The target was the low molecular weight protein arginine phosphatase of a Syntrophomonadaceae bacterium.

Target sequence: MKKIVFICTGNTCRSPMAKGIMDNILREKYPLLKEQIEIETAGLMVFNGAPASAGAIRVMEEVGVDLLTHEAQMVSQEMLDSAEWILAMTKGHKDYLSEQFHQPQGLYTLYELVGEEKDILDPFGGEEEIYRECREELEGVIIRIIDVLNAEIK

Starting nanobody (VHH), numbered sequentially along the chain: QVQLAETGGGLVQPGGARTLSCAASESSLVSVIMGWYRQAPGKPRELVAEITVLGKTKYGDSLKGRFTISRDNAANTVNLQMNNLAPEDTALYYCNAEYSELGETTDYWGQGTQVTVSS

This is the structural model for those sequences.
């Protein structure tokens, strides 16, 4: 069993959306890999127990993902130590994790795994279309990430 | 569409060392596995080494410890460091890159670079 942790700032937008997207793609197209992967999400600056943002809930509902039970949580050293891969939305998140935690292993930005230097921009406070654009960007990069991780596990 | 260019072959003394390099043509995609195979005259092609994006390696059964594979994902290159070379290592060395899309794989091959270990 390989654990993936998605990290964003508040754990209410990008990281719960990323988990939902990865779960959907694994279920639909990679059923054997899905059995080998466990996905968690966390944030760097979290109001514990906060729900996913309304924008994230709405755009993820469009693709059959229910975020209504999501509860935001703060990242911990124990969580990072147990993770095979720590996937940060931005370079700033990655740098913060490297500076504030003890020797995190398997730490990458999402785009770094596909050979690019790019951030997933925060949709927080935007209109619903900004959340939908974020979901579509996450869909595009996560399907490529799955192919990279599948080769790692085989 | 993807083209692989091997360099670093040539003549080497027994016990010597050599580094092979392979560059994949520019693409927005990174290959999920890159590697090296070799074929000596009259023998089947065999795996030398392969390496994933995140650095997981696999070596041919008799080559572990003498050969080291590495890759640079930003440059889309793979290198094979060969140490303590012997006449039995004489072969045509091929670069291989595997690309994956939605779990379906496509392999690309270079034209090969000759390594000859003198007696």
């Amino acid at each position: 069993m390989k654990k993936i942790v998605f990290i964003c700032t508040g754990n209410t937008c990008r990281s719960p959306m990323a988990k939902g997207i990865m779960d959907n793609i694994l279920r639909e197209k990679y059923p054997l890999l899905k059995e080998q992967i466990e996905i968690e999400t966390a944030g760097l600056m979290v109001f514990n127990g906060a729900p996913a943002s309304a924008g994230a809930i709405r755009v993820m509902e469009e693709v059959g993902v229910d975020l209504l039970t999501h509860e935001a949580q703060m990242v911990s050293q124990e969580m990072l130590d147990s993770a095979e891969w720590i996937l940060a939305m931005t370079k700033g998140h990655k740098d913060y994790l490297s500076e504030q935690f003890h020797q995190p292993q398997g730490l990458y930005t999402l785009y770094e795994l596909v050979g690019e230097e790019k951030d997933i921009l925060d949709p927080f406070g935007g209109e619903e279309e900004i959340y939908r654009e974020c979901r579509e960007e996450l869909e595009g990069v996560i399907i490529r990430i799955i192919d990279v991780l599948n080769a790692e596990i085989k | 569409q993807v083209q692989l260019a091997e360099t670093g072959g040539g003549l080497v003394q027994p016990g010597g060392a050599r580094t092979l390099s392979c560059a994949a043509s520019e693409s927005s995609l990174v290959s999920v596995i890159m590697g090296w195979y070799r074929q000596a005259p009259g023998k089947p092609r065999e795996l030398v080494a392969e390496i994933t994006v995140l650095g997981k390696t696999k070596y041919g059964d008799s080559l572990k410890g003498r050969f080291t594979i590495s890759r640079d994902n930003a440059a889309n290159t793979v290198n094979l460091q060969m140490n303590n070379l012997a006449p039995e290592d004489t072969a045509l060395y091929y670069c291989n890159a595997e690309y994956s899309e939605l779990g379906e794989t496509t392999d690309y091959w270079g034209q090969g670079t000759q390594v000859t270990v003198s007696s």

All structures and effects were predicted by computation, and none was measured experimentally.

## Variant 1: S100A

S100, in the binder's CDR3, packed against target D147. Under S100A, the predicted affinity moved upward, and this variant became the baseline. Alanine kept the same contact. The serine had formed no hydrogen bond to the target, so the gain may have come from removing a hydroxyl that was costly to bury.

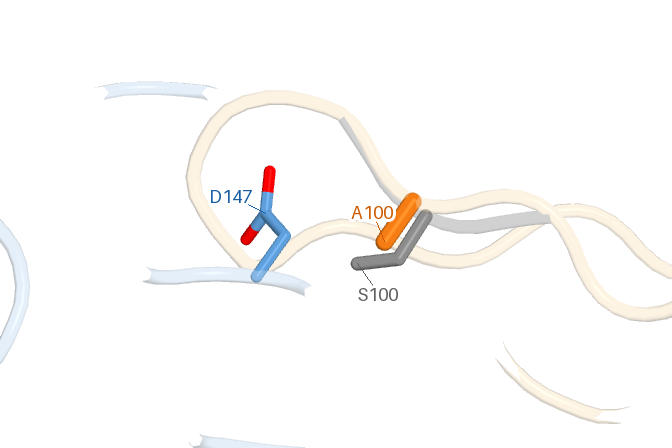
S100A beside target D147, with the old side chain in gray, the new one in orange and the target in blue. Dashes in these pictures mark polar contacts in a single prediction; some don't hold up in repeat predictions, and the text doesn't count them.

## Variant 2: V30W+I33F+K56H

In CDR1, V30 rested on target V114 and I33 on target A151. K56, in CDR2, packed against target E152 and hydrogen-bonded to the backbone of E152 and K154. Scoring placed V30W+I33F+K56H far below the baseline, with no reliable model of the complex. The aromatic rings may have crowded the interface, or histidine may have been too short to reach the backbone, but these effects could not be separated.

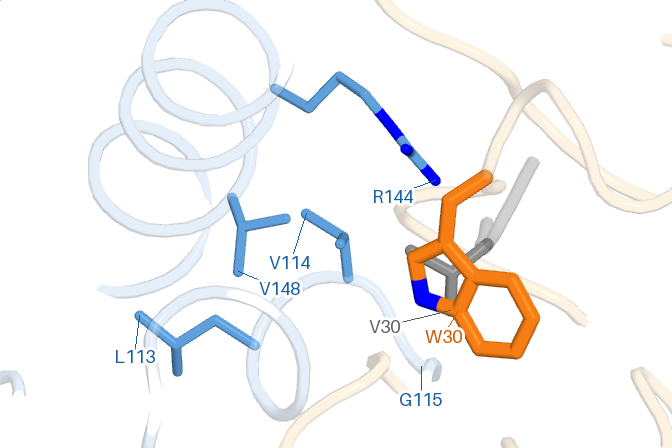
V30W with target L113, V114, G115, R144 and V148.

## Variant 3: L54V

L54, in CDR2, lay against a largely hydrophobic target patch formed by W85, Y108, L113 and E152. Following L54V, the binder was predicted to bind much less tightly. Valine retained only Y108. Elsewhere, binder V32 lost target D147, binder I33 lost target A151, and binder K56 traded its hydrogen bond to the E152 backbone for a salt bridge with that residue. The shorter side chain probably underfilled the patch and let the binder shift.

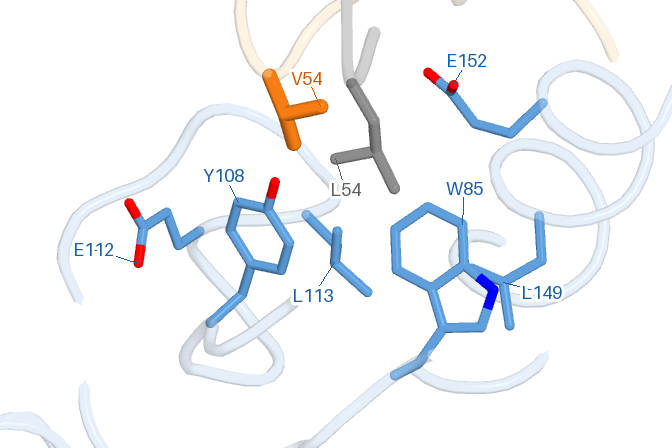
L54V with target W85, Y108, E112, L113, L149 and E152.

## Variant 4: L102I

L102, in CDR3, formed a hydrogen bond from its backbone to target D147. Under L102I, the computed affinity moved downward. Isoleucine kept that bond and added packing against target K29 and I143, while binder V30 picked up target R144. These contacts did not explain the decline, although branching close to the backbone may have strained the loop.

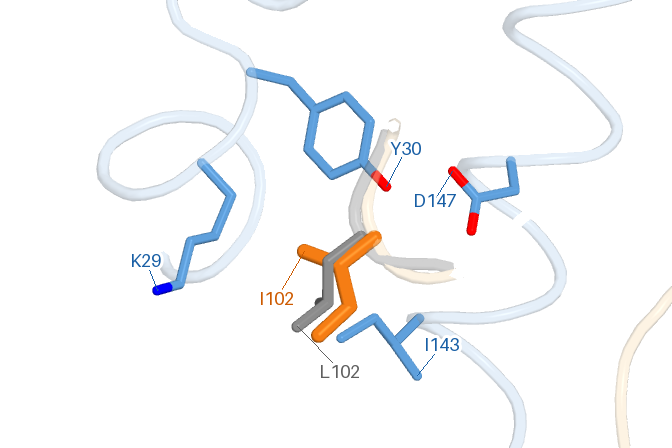
L102I with target K29, Y30, I143 and D147.

## Variant 5: K56R+A100S+E104D

Binder K56 engaged target E152 and K154, binder A100 packed against target D147, and E104 in CDR3 had no persistent contact. Scoring placed K56R+A100S+E104D below the baseline. R56 added a hydrogen bond to the backbone of target A151 but stopped packing on E152. S100 gained a hydrogen bond to D147, and D104 remained unengaged. Reversing the favorable S100A replacement plausibly contributed, and the added hydrogen bonds were not enough to prevent a loss.

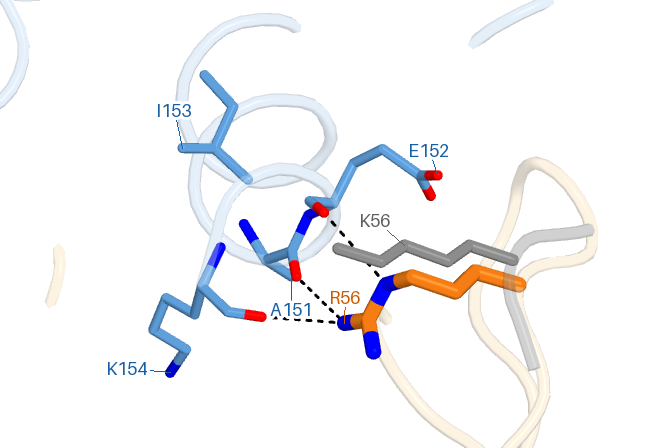
K56R with target A151, E152, I153 and K154.

## Variant 6: G55A

G55, in CDR2, only grazed target E152. Following G55A, the binder was expected to bind about as tightly as the baseline, and the replacement was not retained. Alanine remained just as peripheral, while binder K56 lost its packing against E152. The added methyl group apparently found little to engage.

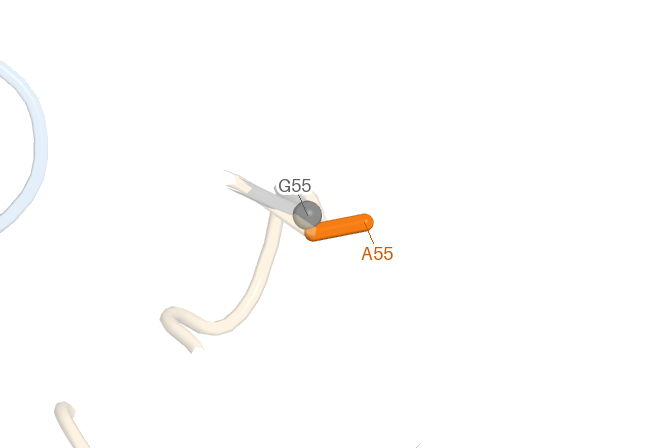
G55A, with no target residue close enough to be drawn.

## Variant 7: S28Y+G55N+L102I

S28, in CDR1, lay at the edge of contact with target R144, as binder G55 did with target E152. The backbone of binder L102 bonded to target D147. Under S28Y+G55N+L102I, the predicted affinity fell sharply, and the complex could not be modelled with confidence. L102I alone had cost less, which suggested that at least one of the other replacements added to the loss.

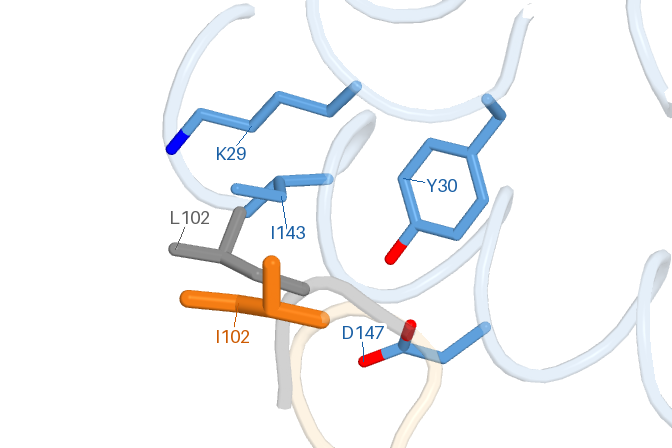
L102I with target K29, Y30, I143 and D147.

## Variant 8: V32Y

V32, in CDR1, sat against D147, V148 and A151 on a target helix. Scoring put V32Y far below the baseline and yielded no dependable binding orientation. Valine apparently fitted closely against the helix, leaving too little room for a tyrosine ring.

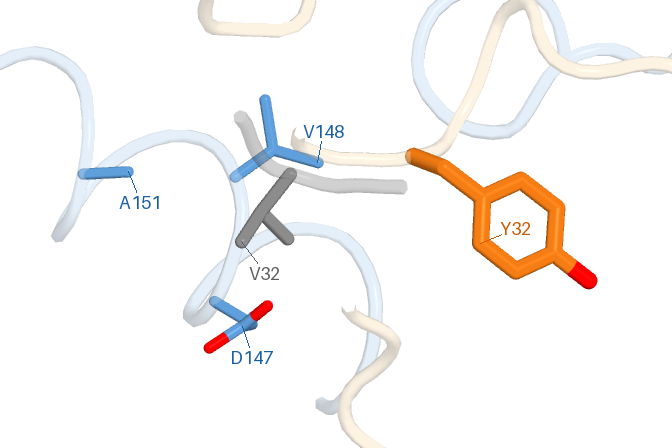
V32Y with target D147, V148 and A151.

## Variant 9: G103L

The backbone of G103, in CDR3, hydrogen-bonded to target Y30 and D147. Following G103L, the binder was predicted to bind less tightly. Leucine packed against target Y30, D147 and N150 and kept the bond to D147, but the bond to Y30 was lost. Glycine's small size and flexibility probably let the backbone approach both partners, an advantage the new packing did not replace.

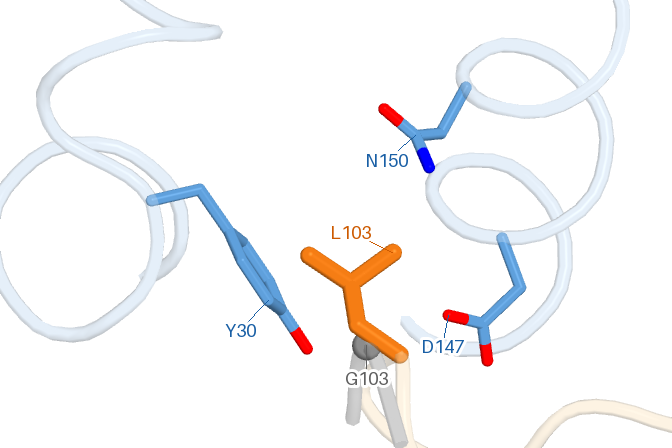
G103L with target Y30, D147 and N150.

## Variant 10: T52N

T52, in CDR2, both hydrogen-bonded to target E152 and packed against it. Under T52N, the computed affinity dropped steeply, and no credible complex emerged. Asparagine can also donate hydrogen bonds, but its amide extends farther and it lacks threonine's methyl group. The site therefore seemed to depend on geometry as well as polarity.

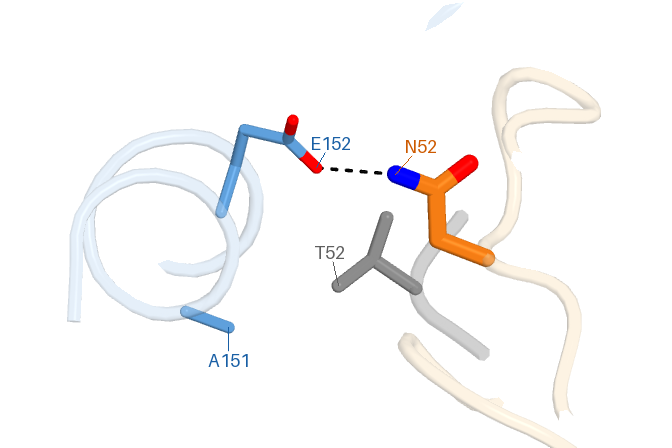
T52N with target A151 and E152.

## Variant 11: V30L+L54G+G55S

Binder V30 touched target V114, binder L54 covered the target patch around W85 and Y108, and binder G55 skimmed target E152. Scoring ranked V30L+L54G+G55S far below the baseline, leaving the binder's placement uncertain. Removing the side chain at position 54 was a likely cause, given the cost of merely shortening it, though the other replacements may have contributed.

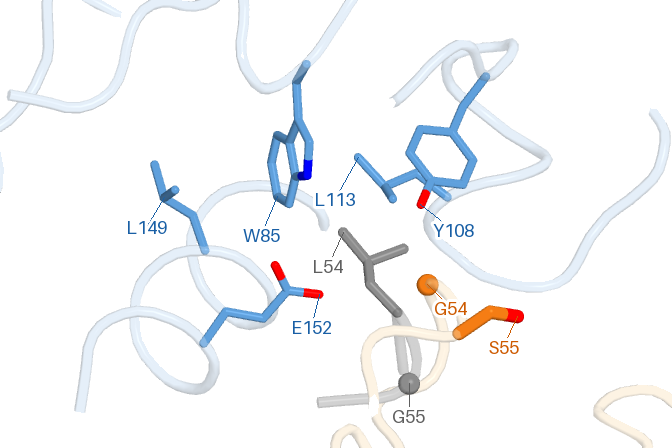
L54G and G55S with target W85, Y108, L113, L149 and E152.

## Variant 12: V30I

Binder V30 made a hydrophobic contact with target V114, near the end of a helix. Following V30I, the binder was predicted to bind more tightly, and this variant, carrying S100A+V30I, became the baseline. Isoleucine packed against the same residue. It preserved valine's branching while adding a carbon, which probably filled the space more completely.

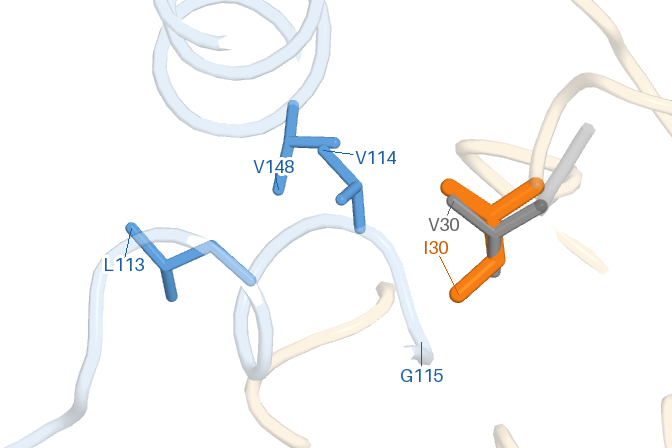
V30I with target L113, V114, G115 and V148.

## Variant 13: S28D+T52S+L54K

In the new baseline, the backbone of binder S28 hydrogen-bonded to target R144. Binder T52 still engaged target E152, and binder L54 still occupied its patch. Under S28D+T52S+L54K, the predicted affinity moved far downward, with no trustworthy structure of the complex. Placing a charge on the largely hydrophobic patch and removing threonine's methyl group were both plausible causes, but no replacement was isolated.

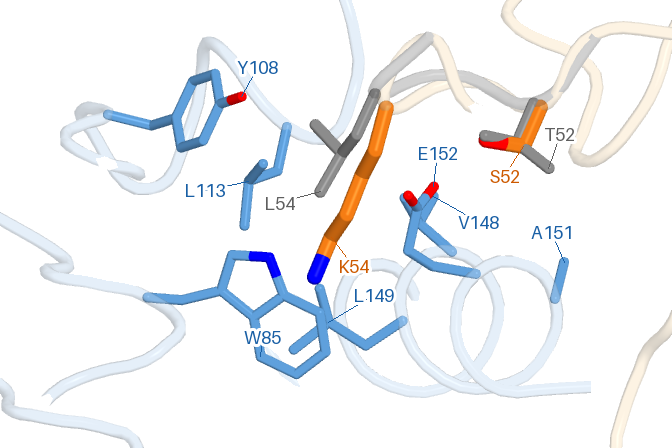
L54K and T52S, overlaid on the earlier design's pose, with target W85, Y108, L113, V148, L149, A151 and E152.

## Variant 14: K56R

Binder K56 packed against target E152 and bonded to the backbone of E152 and K154. Scoring placed K56R roughly level with the baseline, which was kept. Arginine preserved these contacts and added a salt bridge with E152 and a hydrogen bond to the backbone of target A151. The extra polar contacts may have been offset by the cost of displacing water and ordering a long side chain.

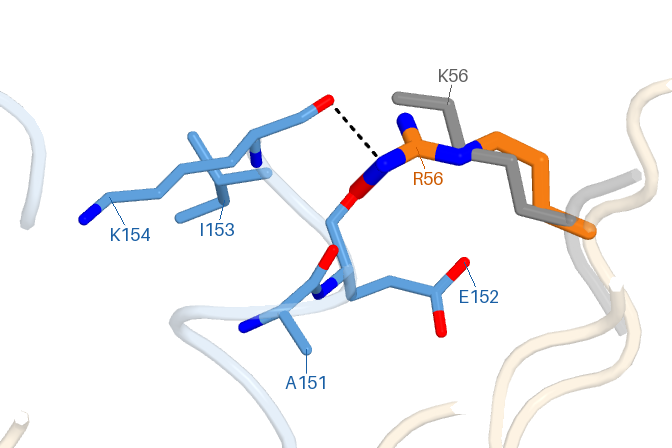
K56R with target A151, E152, I153 and K154.

## Variant 15: L54V

Binder L54 contacted target W85, Y108, L113 and E152, now with I30 present in CDR1. Following L54V, binding was again predicted to be much weaker. Valine packed against Y108 and E152 and formed a backbone hydrogen bond to Y108, but reached neither W85 nor L113. Binder L29 also lost target R144, and binder K56 lost its bond to the backbone of target K154. Both L54V variants thus pointed to a need for leucine's reach.

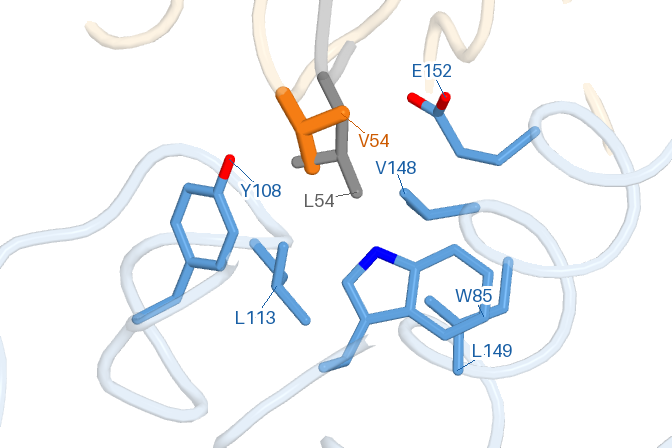
L54V with target W85, Y108, L113, V148, L149 and E152.

## Variant 16: V32I+V53M+E101K

Binder V32 lay against target D147, V148 and A151, and V53 in CDR2 also packed on V148. E101, in CDR3, had only marginal contact with D147. Under V32I+V53M+E101K, the computed affinity declined greatly. I32 kept the same partners, M53 extended to target L113 and V114, and binder L54 gained V148, while K101 stayed marginal. The contacts did not account for the loss, though enlarging two side chains beside V148 may have caused crowding.

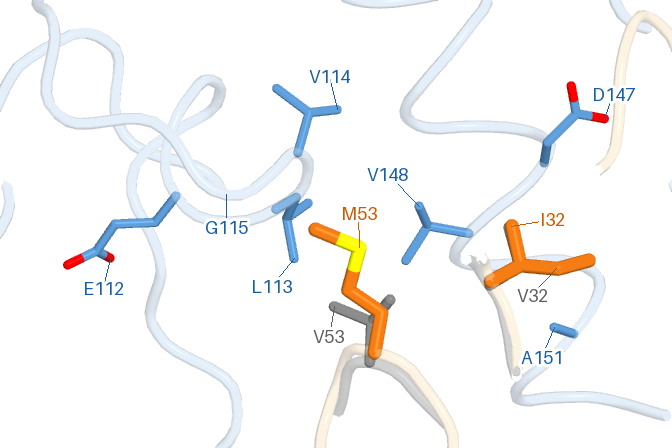
V32I and V53M with target E112, L113, V114, G115, D147, V148 and A151.

## Variant 17: I33H

I33, in CDR1, packed against target A151. Scoring placed I33H below the baseline. Histidine maintained the contact, but its polar ring was probably a poorer match for alanine's methyl group than an aliphatic side chain.

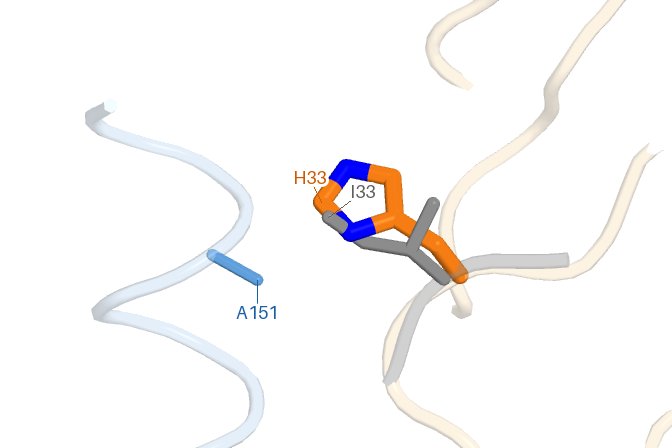
I33H beside target A151.

## Variant 18: L29Y+K56R+E101Y

L29, in CDR1, packed against target R144. Binder K56 engaged target E152 and K154, and binder E101 brushed target D147. Following L29Y+K56R+E101Y, the binder was predicted to bind more tightly, and all three replacements were retained. Y29 stayed on R144, R56 added a bond to the backbone of target A151, and Y101 lightly touched target I143 and D147.

Because K56R alone had been about neutral, the gain probably involved one or both tyrosines. An aromatic ring can stack favorably against arginine, and replacing E101 removed a negative charge near D147, but neither effect was isolated.

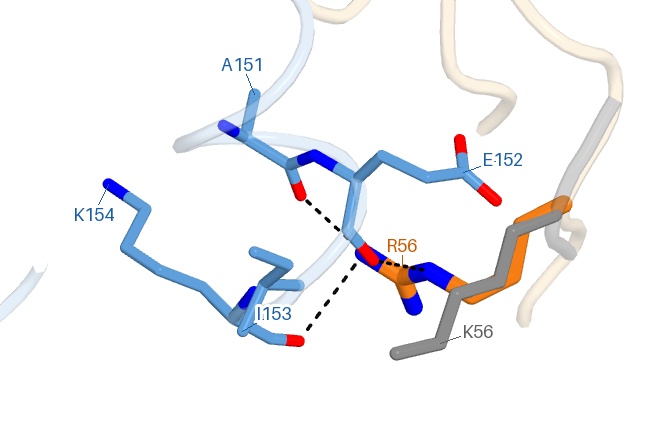
K56R with target A151, E152, I153 and K154.

## Final design

The best design carried L29Y+V30I+K56R+S100A+E101Y. It was predicted to bind far better than the starting nanobody, and its interface was modelled with confidence. The model also showed a salt bridge between binder E98 and target K154, and a hydrogen bond from the backbone of binder L102 to target Y30.

Final sequence: QVQLAETGGGLVQPGGARTLSCAASESSYISVIMGWYRQAPGKPRELVAEITVLGRTKYGDSLKGRFTISRDNAANTVNLQMNNLAPEDTALYYCNAEYAYLGETTDYWGQGTQVTVSS

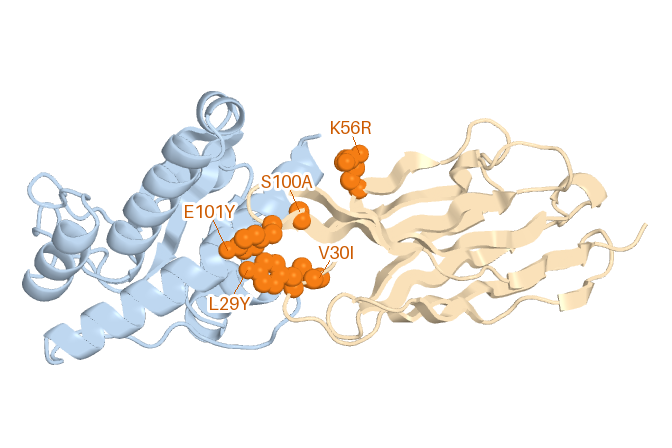
The final complex, with the target in pale blue, the binder in pale orange and the side chains that differ from the start as orange spheres.

## What the predictions favor

The predictions favored a binder fitted closely to the target helix bearing R144, D147, V148, A151 and E152, and to the adjoining patch of W85, Y108 and L113. The positions most sensitive to a single replacement were binder 54, 52 and 32. These called for leucine spanning the patch, threonine bonding to E152, and compact valine against the helix.

Around that core, the models preferred aliphatic side chains: isoleucine at binder 30 against target V114, isoleucine at binder 33 against target A151, and alanine at binder 100 against target D147. Binder V53 stayed on target V148 but was never tested alone. In CDR3, L102 and G103 were favored, with their backbones bonding to target Y30 and D147. Either lysine or arginine served at binder 56 to reach the target backbone around E152 and K154. Tyrosines at binder 29 and 101 were supported only in combination.

The predictions argued against shortening binder L54, putting a bulky ring at 32, an amide at 52 or a polar ring at 33, and replacing L102 with isoleucine or G103 with leucine. Added contacts were a poor guide on their own, since several variants gained them without any improvement in predicted binding.